The target is a FkbM methyltransferase domain-containing protein from Bacteroidota, possibly just one domain of it. Its binding site is mostly helical, a strip of aliphatic and aromatic side chains bordered by positive charges.

Target sequence: MKNSIQKIIFRYLSIENYLRLLQRLFFVMYRWGLLKNKKEYEYHYYIKNLINEGDVVIDIGANLGYYSILMSSWVGKSGVVYSVEPIALYNKIFNEKARKRKNIVLYPYALGKEEKDVTLVCSPNVGYLRTGLPHVYDSRRDGNIQTQEFTFDARMKIPSKLFSSIERLDYIKCDIEGFEYVVLSDMENIIDKFRPVVQVEVWGENEEPVKNLFKKLGYISHKLQDGLLTSDEEVIKKLSGDFLFIHTDSKSLS

Starting minibinder, 65 residues: MSRKDEEYRRRLFRAFIRISRSALEKIKAVIKEYSDGKITFDEAMRRIFQIINDALVEFLDEALK

Structure prediction before any mutation:
């Protein structure tokens, strides 16, 4: 039944128009406070407490701008949001919403260890809540490329080079399905220098390498539990959601 | 409720009426084209879904002003 309804919707409505509707709906519901009690949006409300006027923030995997546009409002005219999103369709819809926001810089790149052209694919398991996170093609994971739902070309950039001239960094949001460790380890020197708060969506085999990277850098792992941060590892093991990495010497927590 | 909140809700209500009326006129025109045999059923449905989606986006944009 669910697949039949979605099949009818996508028969008659373009993906671009659907995504445009979803983006606007998110911002209206956020503004009206209708998402406050939803687990999926707990970080969108919580991290406002961690981001201050004048901050420099990076949003890796910016998608349709769900975090970037909120962060733009929080950092104000004296701050800046660097957004990274490789999908041109997402960039288009992002820019339509963000066109008056002078403190956002959108980089239309994939991030990795090399500067090269890559092919991005959508997951073959297409659902309303499961679409929209691209990944770099991998023949071991994705099989034959002709069996993919659709593909996009993108330019891959090295994050440490892309951000080499940055002179301040207060917050990083990273959500790039499977490439988090590759990107964050390349940024190790920038992270060690500026000690930003780092929010990461990571799970499975990628989780321990990311946790170990931040432990080496003097960070403590946290997760949200019922609107409060916990660093208790036994509690964290049982929680879902993003990690929030905070350096032991951080002054931004006040 | 503040005066600014009341003004906001009144503006949204007026926008809802205006946008809905415009969308209904566009849908009527599509139905006429279909009944006149100028377009297929599938084409009519595509246009109607697009009109509804555009109207929703327009209303949500108004709500964000």
């Amino acid at each position: 039944m669910k697949n039949s309804i979605q099949k009818i919707i996508f028969r008659y409505l373009s993906i671009e128009n659907y995504l445009r509707l979803l983006q606007r709906l998110f911002f209206v519901m956020y503004r009206w406070g209708l998402l406050k009690n939803k687990k999926e949006y707990e970080y969108h409300y919580y991290i406002k407490n961690l981001i201050n006027e004048g901050d420099v923030v990076i949003d890796i995997g910016a998608n349709l701008g769900y975090y970037s546009i909120l962060m733009s409002s929080w950092v104000g005219k004296s701050g800046v949001v660097y957004s990274v999103e490789p999908i041109a369709l997402y960039n288009k819809i992002f820019n339509e919403k963000a066109r008056k926001r002078k403190n956002i810089v959108l980089y239309p790149y994939a991030l990795g260890k090399e500067e090269k052209d890559v092919t991005l694919v959508c997951s073959p398991n297409v659902g309303y809540l499961r679409t929209g996170l691209p990944h770099v093609y991998d023949s071991r994971r994705d099989g034959n490329i002709q069996t993919q739902e659709f593909t996009f070309d993108a330019r891959m950039k090295i994050p440490s080079k892309l951000f080499s001239s940055i002179e301040r960094l207060d917050y990083i949001k990273c959500d790039i399905e499977g490439f988090e460790y590759v990107v964050l380890s390349d940024m190790e020197n920038i992270i060690d220098k500026f000690r930003p708060v780092v929010q990461v969506e990571v799970w499975g085999e990628n989780e321990e390498p990311v946790k170990n990277l931040f432990k080496k850098l003097g960070y403590i792992s946290h997760k949200l539990q019922d609107g409060l941060l916990t660093s208790d590892e036994e509690v964290i093991k049982k929680l879902s959601g993003d990690f929030l990495f905070i350096h032991t010497d951080s002054k931004s927590l006040s | 409720m503040s005066r600014k909140d009341e003004e906001y809700r009144r503006r949204l209500f007026r926008a809802f009426i205006r946008i809905s009326r415009s969308a209904l006129e566009k849908i009527k025109a599509v139905i006429k084209e279909y009944s006149d045999g100028k377009i297929t059923f599938d084409e009519a449905m595509r246009r109607i879904f697009q009109i509804i989606n555009d109207a929703l986006v327009e209303f949500l944009d108004e709500a964000l002003k």

The binder lays its second helix along this strip, from Asp42 beside target Arg11 and Tyr12 to Leu64 against target Phe27 and Val28. Every structure and outcome here is computed, and none is measured in a laboratory.

## Candidate 1: position 57

With phenylalanine in place of Val57, the interface is predicted to become far weaker. Valine rests against target Arg20 and Leu21, midway along the site, whereas the variant cannot be placed reliably on the target. The ring may be too bulky for this space.

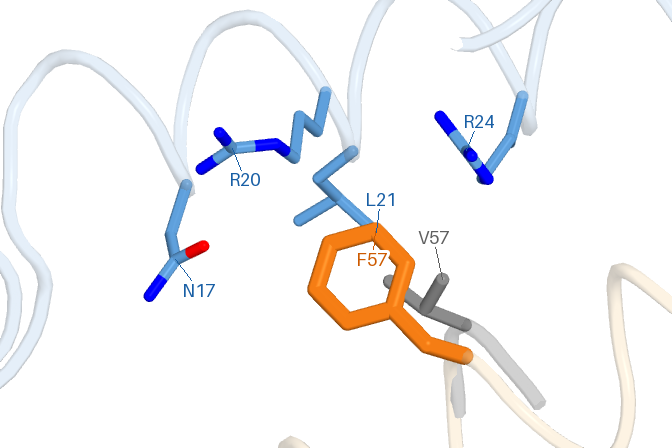
Phenylalanine in place of Val57 near target Asn17, Arg20, Leu21 and Arg24, with the old side chain gray, the new one orange and target residues blue. These views use one predicted model apiece and draw its polar contacts as dashes; only those that persist from model to model count as bonds in the text.

## Candidate 2: position 46

Asparagine in place of Arg46 renders the modelled binder far less sticky toward the target. Arginine, early in the second helix, lies against target Tyr12, while asparagine hydrogen-bonds to that residue's backbone. The bond seems a poor exchange for a long side chain's packing, and the starting design remains the running best.

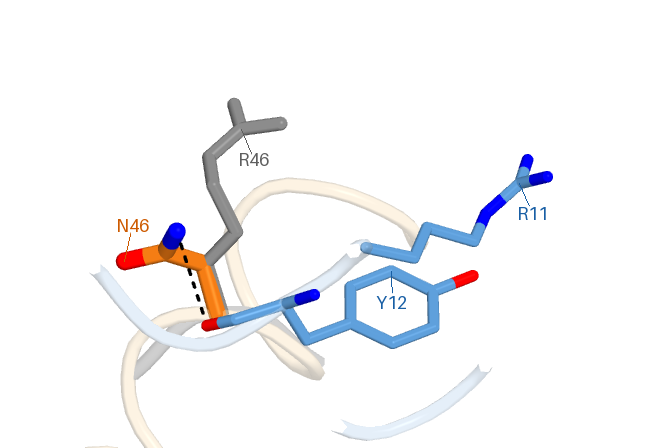
Asparagine in place of Arg46, with target Arg11 and Tyr12.

## Candidate 3: position 64

With phenylalanine in place of Leu64, predicted engagement with the target intensifies. At the end of the second helix, both residues touch target Phe27 and make a backbone hydrogen bond to Arg31, but the ring trades Val28 for packing against Arg31 and Lys97. Binder Asp61 also gains a salt bridge to target Lys97. These additions may outweigh a few contacts lost elsewhere, and the substitution is carried forward.

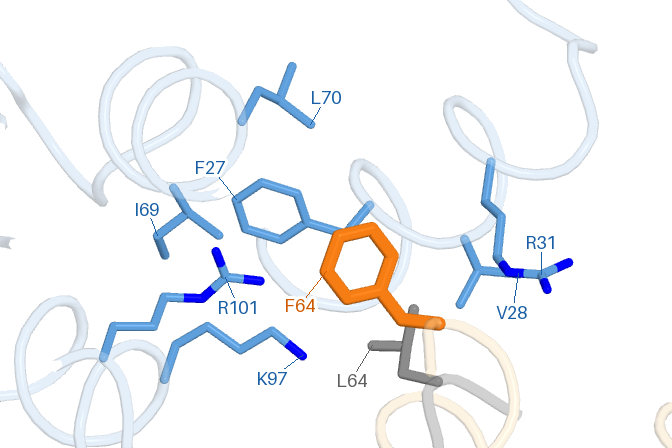
Phenylalanine in place of Leu64, with target residues including Phe27, Val28, Arg31 and Lys97.

## Candidate 4: position 50

With threonine in place of Gln50, computed binding appears enhanced. Glutamine hydrogen-bonds from the second helix to target Asn17, while threonine only grazes Leu13 and Asn17. Binder Asn53 regains a contact with target Leu21, so the shorter residue may let the helix settle, though the contacts do not fully explain the gain. Thr50 joins Phe64 in the running best.

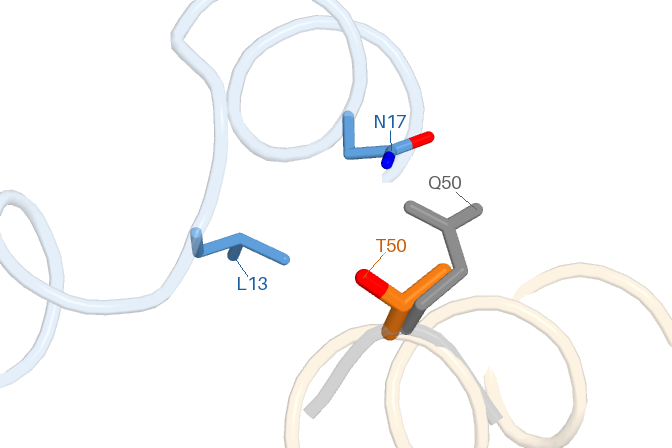
Threonine in place of Gln50, with target Leu13 and Asn17.

## Candidate 5: position 8

Glutamine in place of Tyr8 reads as a large loss for predicted binding. Tyrosine reaches from the first helix to hydrogen-bond with target Arg31 and Trp32, and also leans on Arg31. Glutamine merely touches Trp32, perhaps lacking the reach and rigidity to make those bonds. Tyr8 stays.

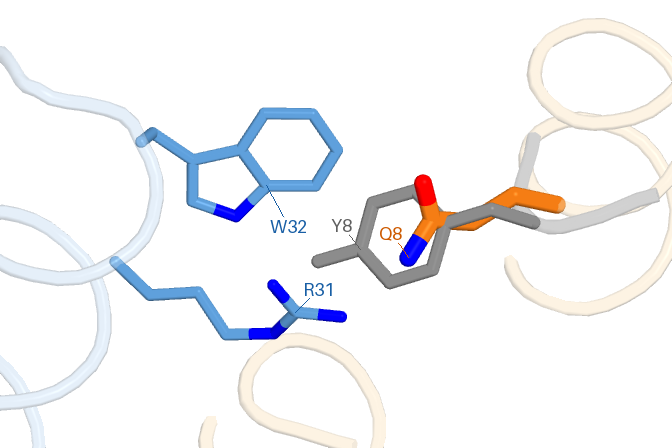
Glutamine in place of Tyr8, with target Arg31 and Trp32.

## Candidate 6: position 53

Lysine in place of Asn53 is expected to give a far poorer binder than the running best. Asparagine nestles mid-helix among target Leu13, Asn17 and Leu21, hydrogen-bonding to the Asn17 backbone. The variant has no dependable bound arrangement, plausibly because a long, positive side chain fits badly so near target Arg20.

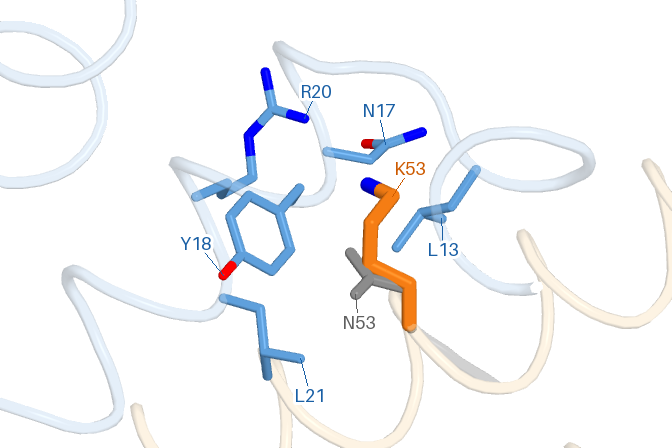
Lysine in place of Asn53, laid onto the earlier design's pose, with target Leu13, Asn17, Tyr18, Arg20 and Leu21.

## Candidate 7: positions 53 and 64

With threonine in place of Asn53 and aspartate in place of Phe64, the interface is predicted to become stronger. Threonine keeps the packing on target Asn17 and Leu21 but gives up Leu13 and the backbone bond. Aspartate leaves target Arg31, still touches Phe27 and forms a salt bridge with Lys97.

Elsewhere, a few packing contacts disappear, but binder Phe49 gains target Ile9 and Leu13, and binder Thr50 hydrogen-bonds to target Asn17. Charge pairing and a reseated helix could both contribute, so neither substitution takes the credit alone. Both are carried forward.

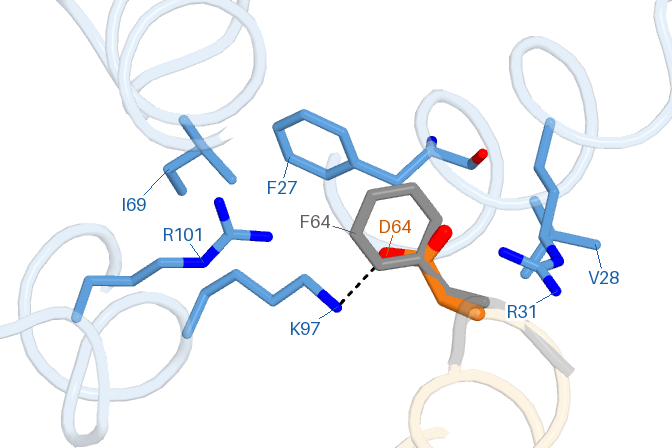
Aspartate in place of Phe64, with target residues including Phe27, Arg31 and Lys97.

## Candidate 8: positions 46 and 49

Methionine in place of Arg46 and leucine in place of Phe49 render the modelled binder less sticky. Methionine still meets target Tyr12, and leucine keeps Ile8, Tyr12 and Leu13 but misses Ile9. Binder Asp42 also loses its salt bridge to target Arg11. Either substitution could be responsible, and neither is kept.

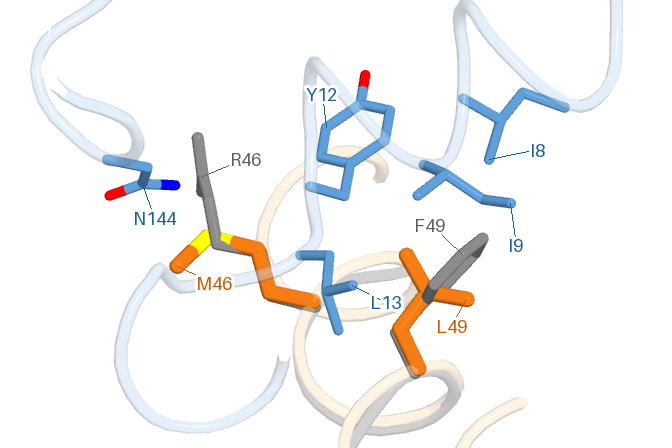
Methionine in place of Arg46 and leucine in place of Phe49, with target residues including Ile8, Ile9, Tyr12 and Leu13.

## Candidate 9: position 49

With methionine in place of Phe49, predicted engagement remains about steady. Methionine retains target Tyr12 and Leu13 while losing Ile8 and Ile9, suggesting that a flexible hydrophobic chain covers enough of this patch. The running best keeps phenylalanine.

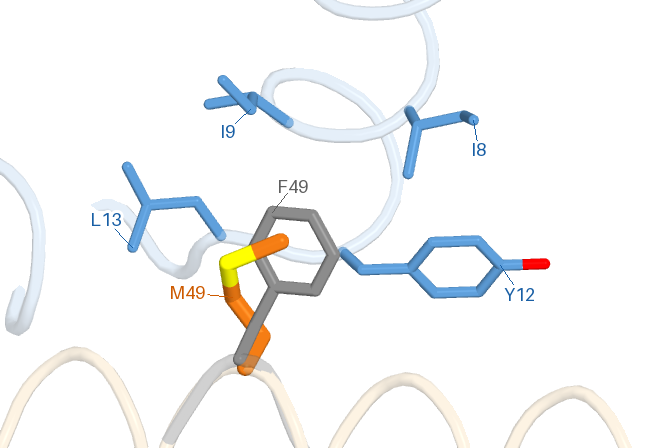
Methionine in place of Phe49, with target Ile8, Ile9, Tyr12 and Leu13.

## Candidate 10: positions 63 and 65

With glutamate in place of Ala63 and asparagine in place of Lys65, computed binding appears greatly diminished. Glutamate keeps alanine's contact with target Val28 and hydrogen-bonds to Trp32, but both positions lose their backbone bonds to target Arg31. Binder Tyr8 loses its bond to target Trp32, and binder Phe49 loses target Ile9. Glutamate may be displacing Tyr8, though the two substitutions cannot be judged separately. Both are dropped.

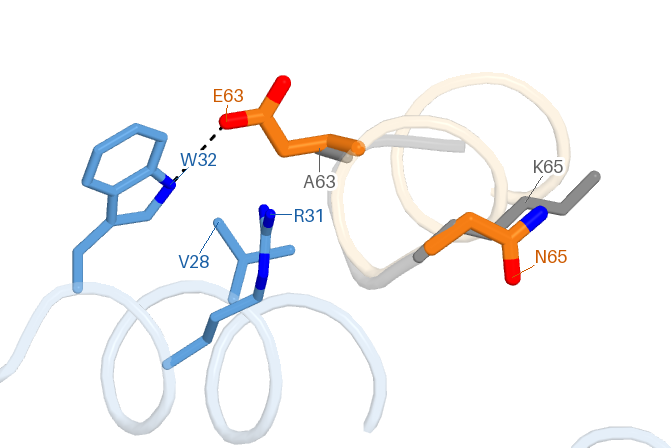
Glutamate in place of Ala63 and asparagine in place of Lys65, with target Val28, Arg31 and Trp32.

## Candidate 11: positions 53 and 64

Asparagine in place of Thr53 and leucine in place of Asp64 amount to a loss for predicted binding. These starting residues recover contacts with target Leu13, Val28, Arg31 and the Asn17 backbone. However, the salt bridges from binder Asp64 to target Lys97 and from binder Asp54 to target Arg20 vanish, as does binder Thr50's hydrogen bond. Those polar links may matter more than the recovered contacts, and the running best stands.

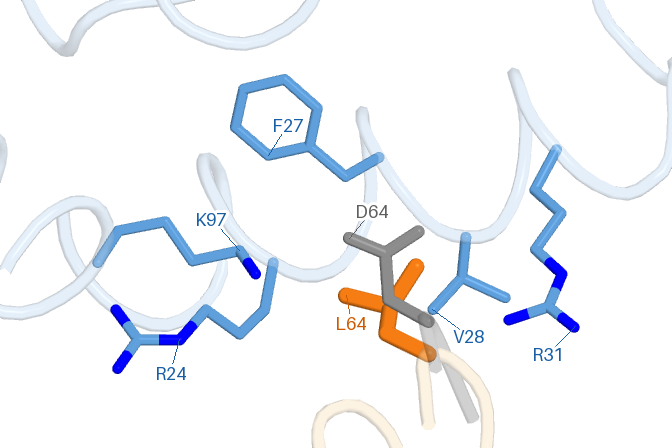
Leucine in place of Asp64, with target Arg24, Phe27, Val28, Arg31 and Lys97.

## Candidate 12: positions 53 and 57

Serine in place of Thr53 and tryptophan in place of Val57 are expected to give a far poorer binder than the running best. Threonine touches target Asn17 and Leu21, and valine Arg20 and Arg24, but the variant's placement is too uncertain to assign contacts. Crowding at 57 would agree with the phenylalanine result, although serine may contribute.

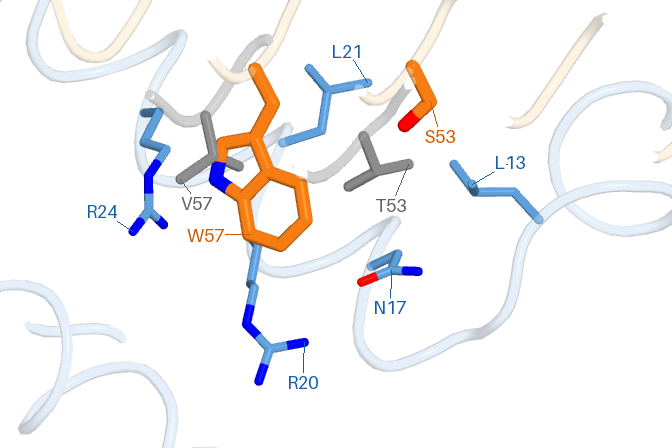
Serine in place of Thr53 and tryptophan in place of Val57, with target Leu13, Asn17, Arg20, Leu21 and Arg24.

## Candidate 13: position 65

With glutamate in place of Lys65, the predicted interface becomes neither clearly stronger nor weaker. This terminal residue keeps its backbone bond to target Arg31 and adds a salt bridge with target Lys100. An ion pair at a presumably mobile chain end may be worth little, and lysine stays.

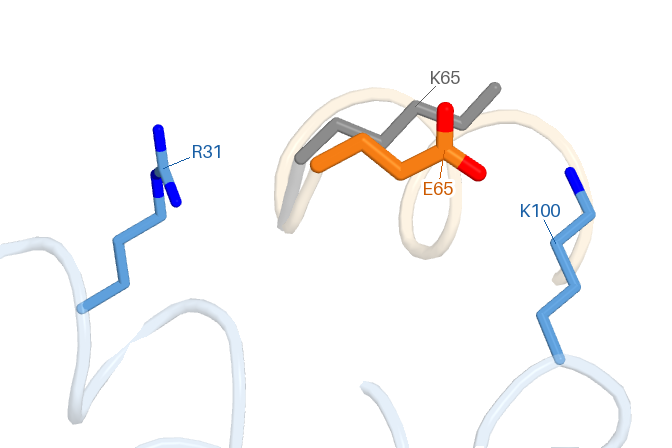
Glutamate in place of Lys65, with target Arg31 and Lys100.

## Candidate 14: positions 41 and 65

Leucine in place of Phe41 and glutamine in place of Lys65 leave the modelled binder about as sticky as before. Phenylalanine, early in the second helix, only brushes target Tyr12, and leucine makes no lasting contact. Glutamine preserves the backbone bond to target Arg31. Little changes at the interface, and neither is adopted.

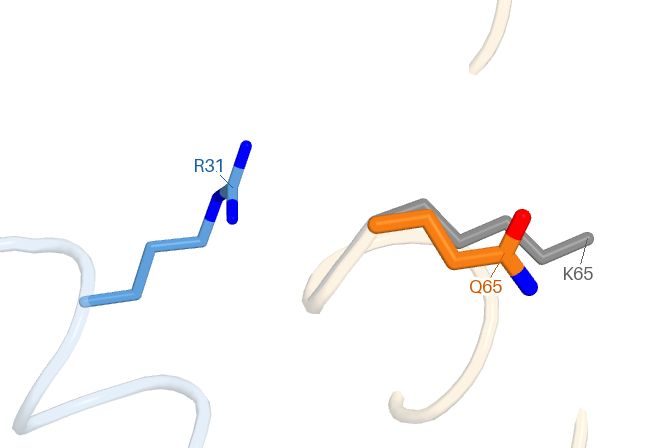
Glutamine in place of Lys65, with target Arg31.

## Candidate 15: position 53

With leucine in place of Thr53, predicted engagement fades sharply. Threonine fits against target Asn17 and Leu21, whereas the variant finds no convincing way to dock. Leucine may be too bulky, or too nonpolar, for a spot that accepts threonine and asparagine.

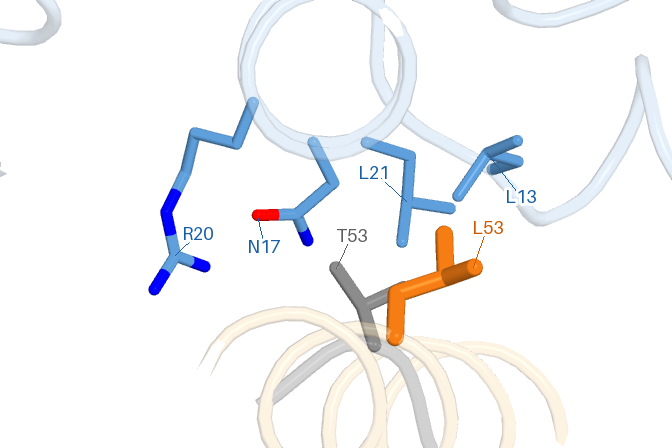
Leucine in place of Thr53, laid onto the earlier design's pose, with target Leu13, Asn17, Arg20 and Leu21.

## What the predictions favor

The overall best is candidate 7, with threonine in place of both Gln50 and Asn53 and aspartate in place of Leu64. Its interface is confidently modelled, and its predicted binding is far better than the starting design's.

Final sequence: MSRKDEEYRRRLFRAFIRISRSALEKIKAVIKEYSDGKITFDEAMRRIFTIITDALVEFLDEADK

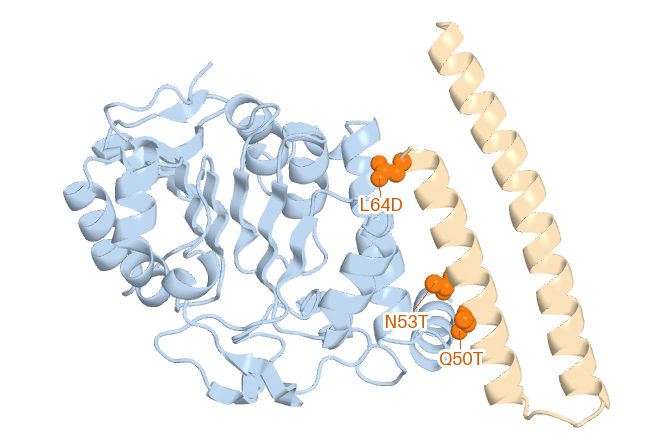
The whole final complex, with the target pale blue, the binder pale orange and side chains that differ from the start as orange spheres.

The predictions favor a helix with a hydrophobic face and an acidic edge. Binder Met45, Arg46 and Phe49 cover target Tyr12, with methionine also tolerated at 49, while binder Leu56, Leu60 and Ala63 cover target Leu21 and Val28. Binder Asp42, Asp54, Asp61 and Asp64 pair with target Arg11, Arg20, Arg24 and Lys97, respectively.

In the middle, the binder fares best with compact side chains: threonine at 50 and 53, and valine at 57. At the far end, its Tyr8 and terminal backbone hydrogen-bond to target Trp32 and Arg31, while the side chain at 65 can be lysine, glutamate or glutamine. The predictions disfavor aromatic rings at 57, lysine or leucine at 53, asparagine at 46, glutamine at 8, and glutamate at 63 combined with asparagine at 65.